Researcher: The target is the VapC ribonuclease R02377 from Rhizobium meliloti: MSFVDGSVIVAILNEEPGFEELEKRLSDADGKLCVSPLVRFEAVAALTRLRIIATKGKADRSDLIGEARELVDSFIQALSASEVTIDSHTGVRALDAMARYGKVAGHPAALNLGDCFAYAAAKESGLTLIYKGNDFSQTDLG

The starting design is a 63-residue minibinder: MSPLTVLKAEKVYYEELYKELEENGGSEFTKRMLRKVKLALRALDRLIKIVKRREEKERRKRQ

Modelled complex:
């Protein structure tokens, strides 16, 4: 089973440079794909910001959020992805990830909030982490 | 219905909606709907490619 970071969803939906490799990794991954509620949230937020820029700030923001949410929800549903729970245990692991690999800790991996929770979710369930570029390459999930 | 069959049906729906909006368009509502439909069609192309490959891989495992 594999955990899909939100950056992967955004890169494919927005056709960012290198998205074809991410499509291949999703296509080739064995077993179930997993996301978390935070992955869904961050993908919607990131895609919305990209759409605000693309429409030069002129489109209604509520419409852009709704459109991004529909795209992300359809992506997750089409892949039949399972949703893993974020609970207090996940929170403790995310804090450990911040201390170990976090940008706040000055580590070269420079994990941000979302990265720490993606790391924690994957570690908690023993999942392979599918991520964009080098986001986690300097962690023990890289 | 398989996930691939659902995606293909959604693509046909959005393709027909696109044609209808172009033929009867011109309002601000129609322009907003065309933006949404174009985004949906691009996403469906990505998803159909991924899901088709995953279903083919599963089928080969059972042969």

How does it sit?

Modeller: Its second helix makes most of the interface. Binder L39, L47 and I50 lie against a hydrophobic patch of target L26, L71, F75, A78 and L79, while arginines and lysines along the helix pair with surrounding acidic residues. All structures and outcomes here are computed, with no experimental support.

Researcher: What does A40M do?

Modeller: It is predicted to be helpful and is carried forward. On the second helix, alanine only grazes target L71, whereas methionine rests against both E70 and L71. The longer, flexible side chain probably fills space that alanine leaves empty.

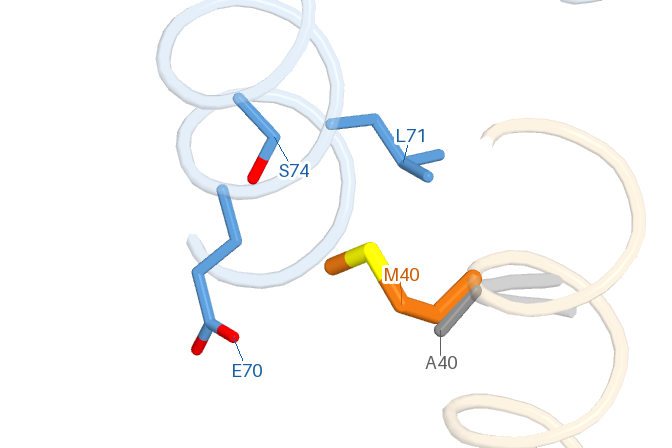
A40M beside target E70, L71 and S74, with the old side chain gray, the new one orange and target residues blue. Here and below, any dashes link polar atoms that lie close in one sampled model; the text goes by what most predictions agree on, which may be fewer bonds.

Researcher: And M40H/R46K/R54F on top of that?

Modeller: Predicted binding is greatly reduced. In the best design so far, binder R46 touches target I12 and F19 and pairs with E23, while binder R54 hydrogen-bonds to the target backbone at L26, A29 and G31. With both replaced along with the methionine, the binder cannot be placed reliably, so its new contacts are unknown.

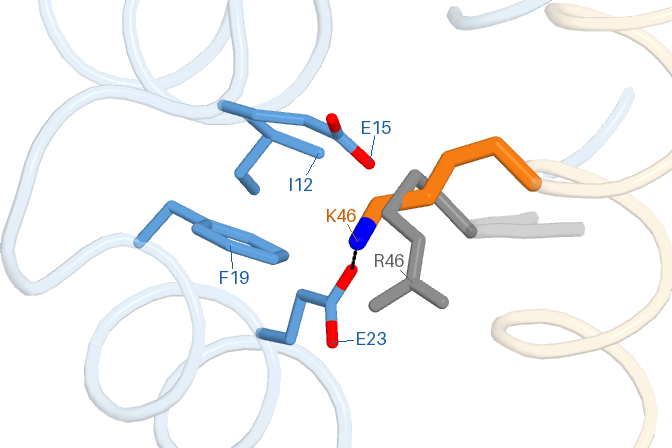
R46K with target I12, E15, F19 and E23.

Researcher: What about R32A/R46V/I50Q?

Modeller: It comes out far behind, again with an uncertain pose. The mutations remove the charges that pair with target D63 and E23, and put a polar amide where isoleucine meets target L26 and L79. Any of these could contribute.

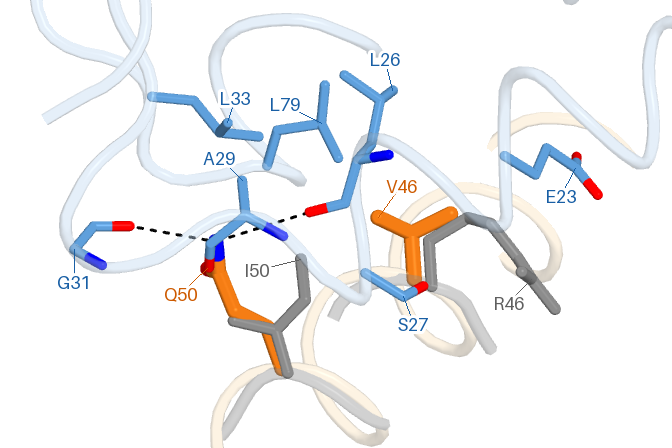
I50Q and R46V near target E23, L26, S27 and L79, with the old binder overlaid on the new pose.

Researcher: How does K36R/L47S/R54M fare?

Modeller: Predicted binding is essentially unchanged, so the A40M design stays. Binder R36 preserves the salt bridge to target E70. Serine gives up most of leucine's contact with target F75 and A78, and methionine still lies against target S27 and L33 but lacks arginine's backbone hydrogen bonds. New contacts, including binder M40 with target S74 and binder I50 with target F75, may compensate.

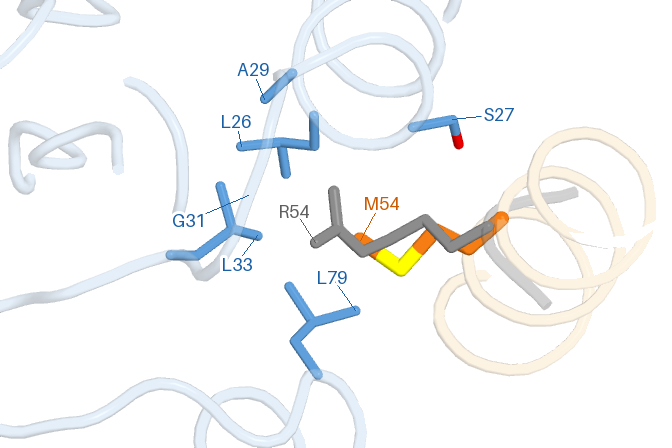
R54M among target L26, S27, A29, G31 and L33.

Researcher: And R46N/R53Y/K57N?

Modeller: These are predicted to be harmless, but are not kept. Binder N46 loses the salt bridge to target E23, yet touches I12 and hydrogen-bonds to E15. Tyrosine maintains contact with target S27, and binder N57 exchanges links to target D28 and D30 for a hydrogen bond to the S27 backbone. Neutral polar contacts can apparently stand in for some charged ones.

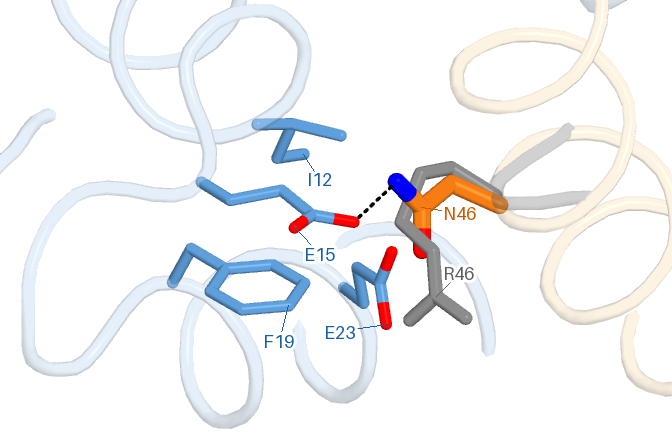
R46N with target I12, E15, F19 and E23.

Researcher: What happens with P3Q/S27G/R32K?

Modeller: It comes out ahead in the prediction and becomes the best design so far. On the first helix, glutamine settles against target A78, which proline only brushes. Lysine keeps arginine's salt bridge to target D63. Binder position 27 has no stable target contact either way, though glycine may ease the turn of its loop. No single mutation can take the credit.

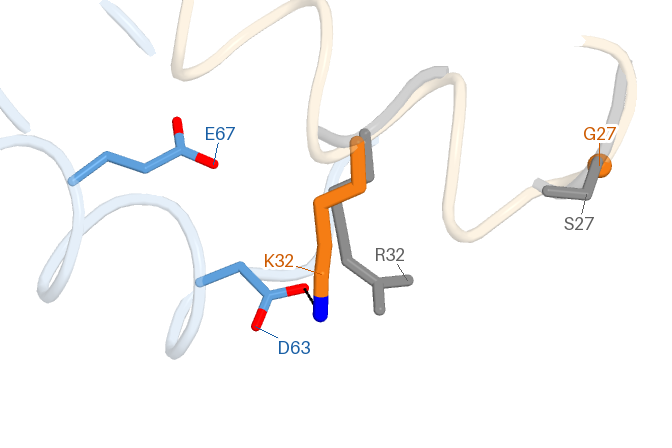
Binder R32K and S27G, shown with target D63 and E67.

Researcher: What about K61R alone?

Modeller: Predicted binding is about the same, and lysine stays. Near the binder's end, the salt bridge to target D30 gives way to a glancing contact with G31. Binder R53 gains a salt bridge to target D28, perhaps offsetting the loss.

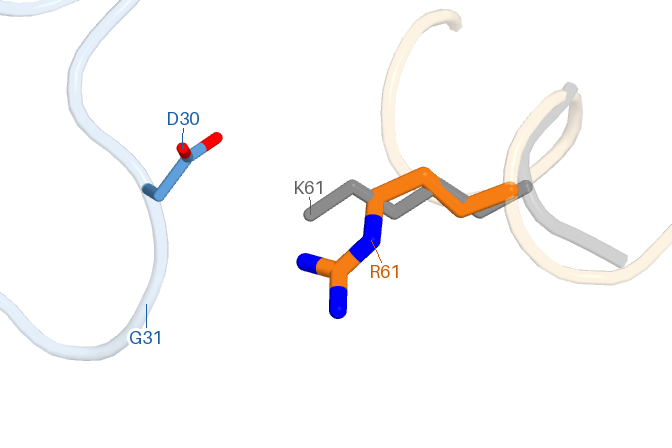
K61R beside target D30 and G31.

Researcher: And K32R/M40W/R46Y?

Modeller: That design falls slightly behind in the prediction. Binder position 32 still pairs with target D63. Tryptophan holds target L71 and trades E70 for S74 and F75. Tyrosine covers target I12 and F19 and hydrogen-bonds to E15, but loses arginine's salt bridges to E15 and E23. The aromatic rings bring no net benefit in this combination.

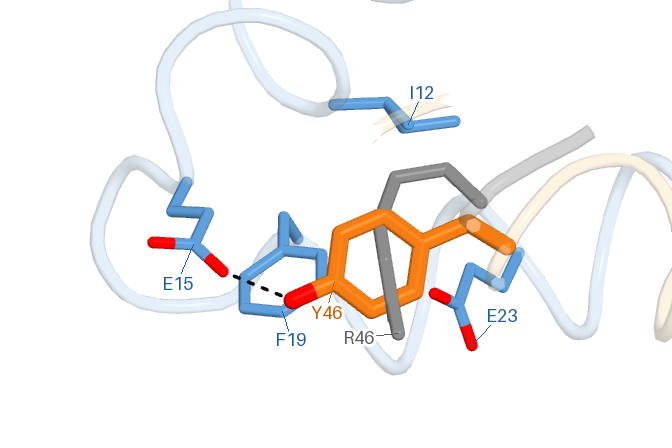
R46Y with target I12, E15, F19 and E23.

Researcher: What does R35H/R42H/R46H do?

Modeller: It is predicted to be harmful. The arginines form salt bridges with target E67, E15 and E23; the histidines instead hydrogen-bond to target R51, E15 and E23. Histidine is shorter and mostly neutral, so losing this much positive charge at once may suit the acidic surface poorly.

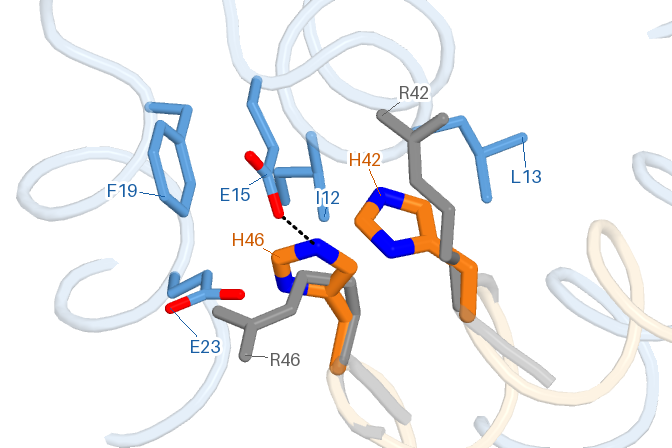
R46H and R42H near target I12, L13, E15, F19 and E23.

Researcher: How about Y14D/L39I/K57Y?

Modeller: Predicted binding is reduced. Aspartate loses tyrosine's faint contact with target E70, while isoleucine keeps leucine's partners, target R51 and L71. Binder Y57 replaces a salt bridge to target D30 with a hydrogen bond and packing. The shift toward negative charge might matter, but the contacts single out no cause.

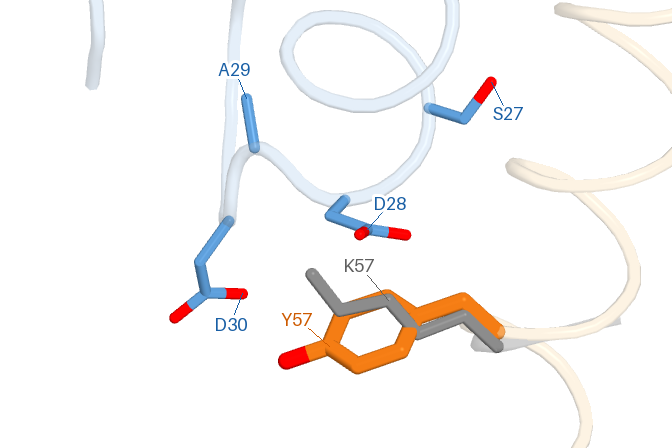
K57Y beside target S27, D28, A29 and D30.

Researcher: And R35L/L39W/I50L?

Modeller: It comes out far behind in the prediction. Binder L35 cannot form the salt bridge to target E67. Tryptophan leaves target L71 for A54 and T55, and binder L50 touches target F75 in place of L26. Binder K32 also loses its pairing with target D63, suggesting that the new shapes disturb how the helix sits.

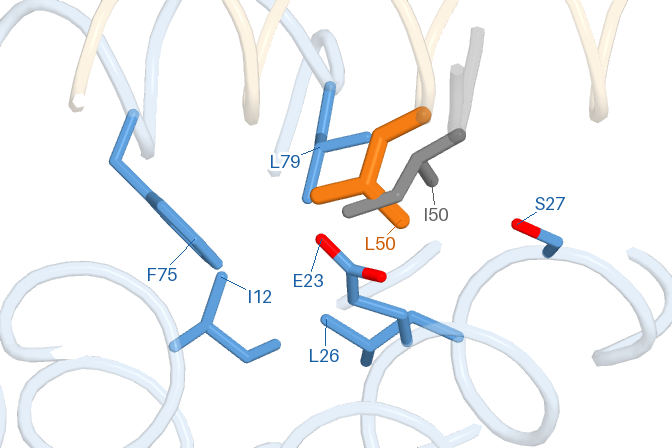
I50L among target E23, L26, F75 and L79.

Researcher: What comes of E28K/K32R/L39T?

Modeller: The set is predicted to be harmful. Binder position 28 has no lasting target contact before or after, and R32 retains the salt bridge to target D63. Threonine still touches target L71 and now hydrogen-bonds to R51. Binder K36 loses its salt bridge to target E70, but these modest changes do not clearly explain the drop.

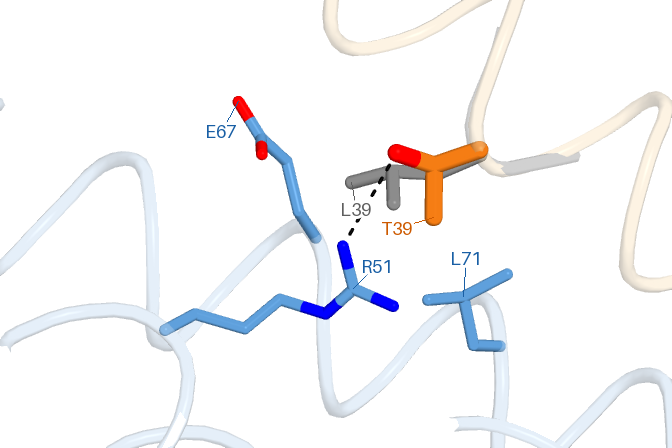
L39T with target R51, E67 and L71.

Researcher: And Y14K/E23K/K36A?

Modeller: Predicted binding is slightly improved, making this the best design so far. Neither new lysine, both on the first helix, holds a target contact. Alanine stays against target E67 but gives up the salt bridge to E70. The higher net positive charge may help at a distance; direct contacts do not account for the gain.

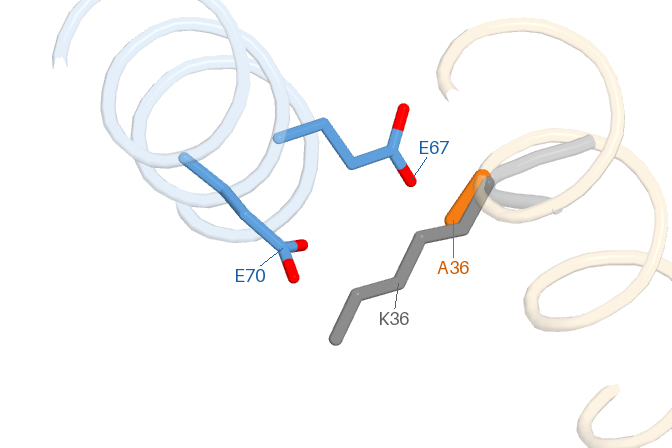
K36A beside target E67 and E70.

Researcher: What about Q3M/G26D/K32R?

Modeller: It comes out about level and is not adopted. Methionine meets target A78 as glutamine does, binder loop position 26 remains without a stable target contact, and arginine pairs with target D63 as lysine does.

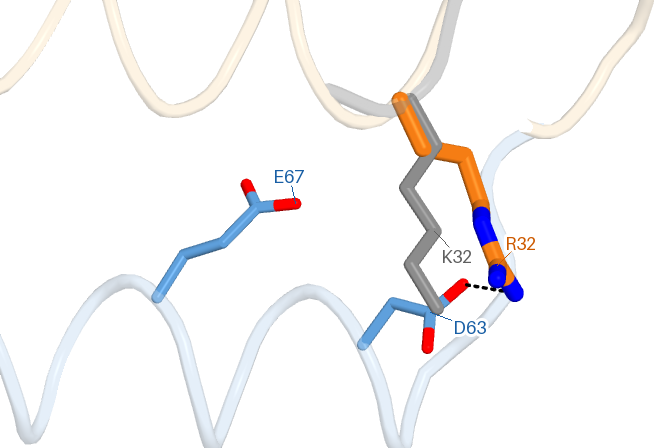
K32R beside target D63 and E67.

Researcher: How does M40Y/R46W/V51M fare?

Modeller: Predicted binding is sharply reduced. Tyrosine keeps target L71 and S74 but loses E70. Tryptophan covers target I12 and F19, exchanging the E23 salt bridge for a hydrogen bond to E15. Binder M51 gains firmer contact with target L79, yet binder R42 and K49 lose their salt bridges. The combined bulk may unsettle nearby charge pairs.

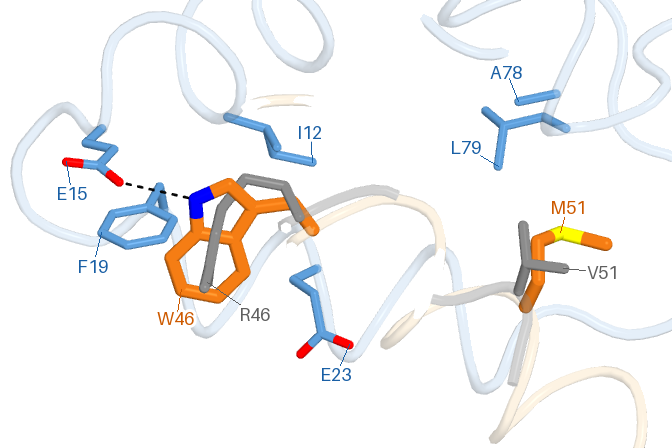
R46W and V51M with target I12, E15, F19, E23, A78 and L79.

Researcher: And K14Y/L39S/R59E?

Modeller: These are predicted to be harmless, and are not carried forward. Binder positions 14 and 59 have no persistent target contact in either form. Serine touches target L71 and hydrogen-bonds to R51, as threonine does, so a small polar residue here is unlikely to explain that earlier drop by itself.

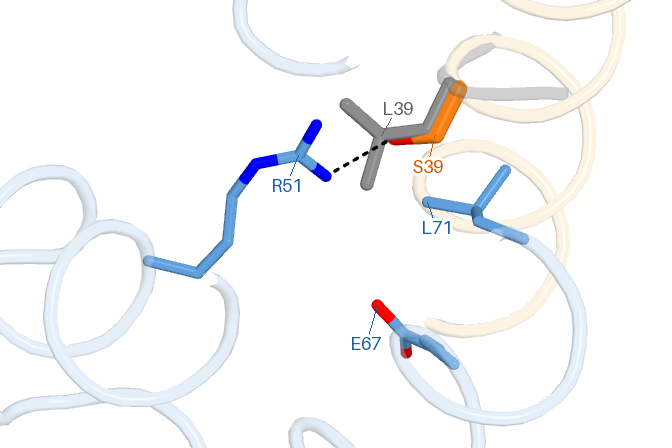
L39S with target R51, E67 and L71.

Researcher: Which design is best overall?

Modeller: The one carrying P3Q/Y14K/E23K/S27G/R32K/K36A/A40M, which has a confidently modelled interface and comes out far ahead of the start in the prediction: MSQLTVLKAEKVYKEELYKELEKNGGGEFTKKMLRAVKLMLRALDRLIKIVKRREEKERRKRQ

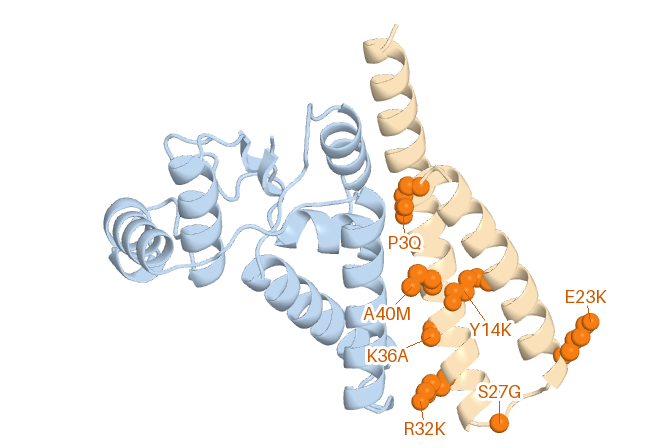
The final complex, with the target pale blue, the binder pale orange and side chains that differ from the start as orange spheres.

Researcher: What does this target want from a binder?

Modeller: The predictions favor a helix with hydrophobic side chains flanked by positive ones. Methionine at binder position 40, against target E70, L71 and S74, is the only gain traced to a single mutation. Binder L39, L47 and I50 cover the hydrophobic patch. Serine is tolerated at 39 or 47 in the combinations seen, whereas both designs replacing I50 fall far behind, albeit with other mutations.

Around that patch, the favored binder has lysine or arginine at 32 for target D63, R35 for target E67, R42 for target E15, and R46 and K49 for target E23. Binder R53, K57 and K61 meet target D28 and D30, and binder R54 holds the nearby target backbone. Some of these can be exchanged, as the designs with N46 or M54 show. The predictions argue against stripping binder arginines 35, 42 and 46 together, and against large aromatics at 39, 40 or 46, though those appear only alongside other mutations.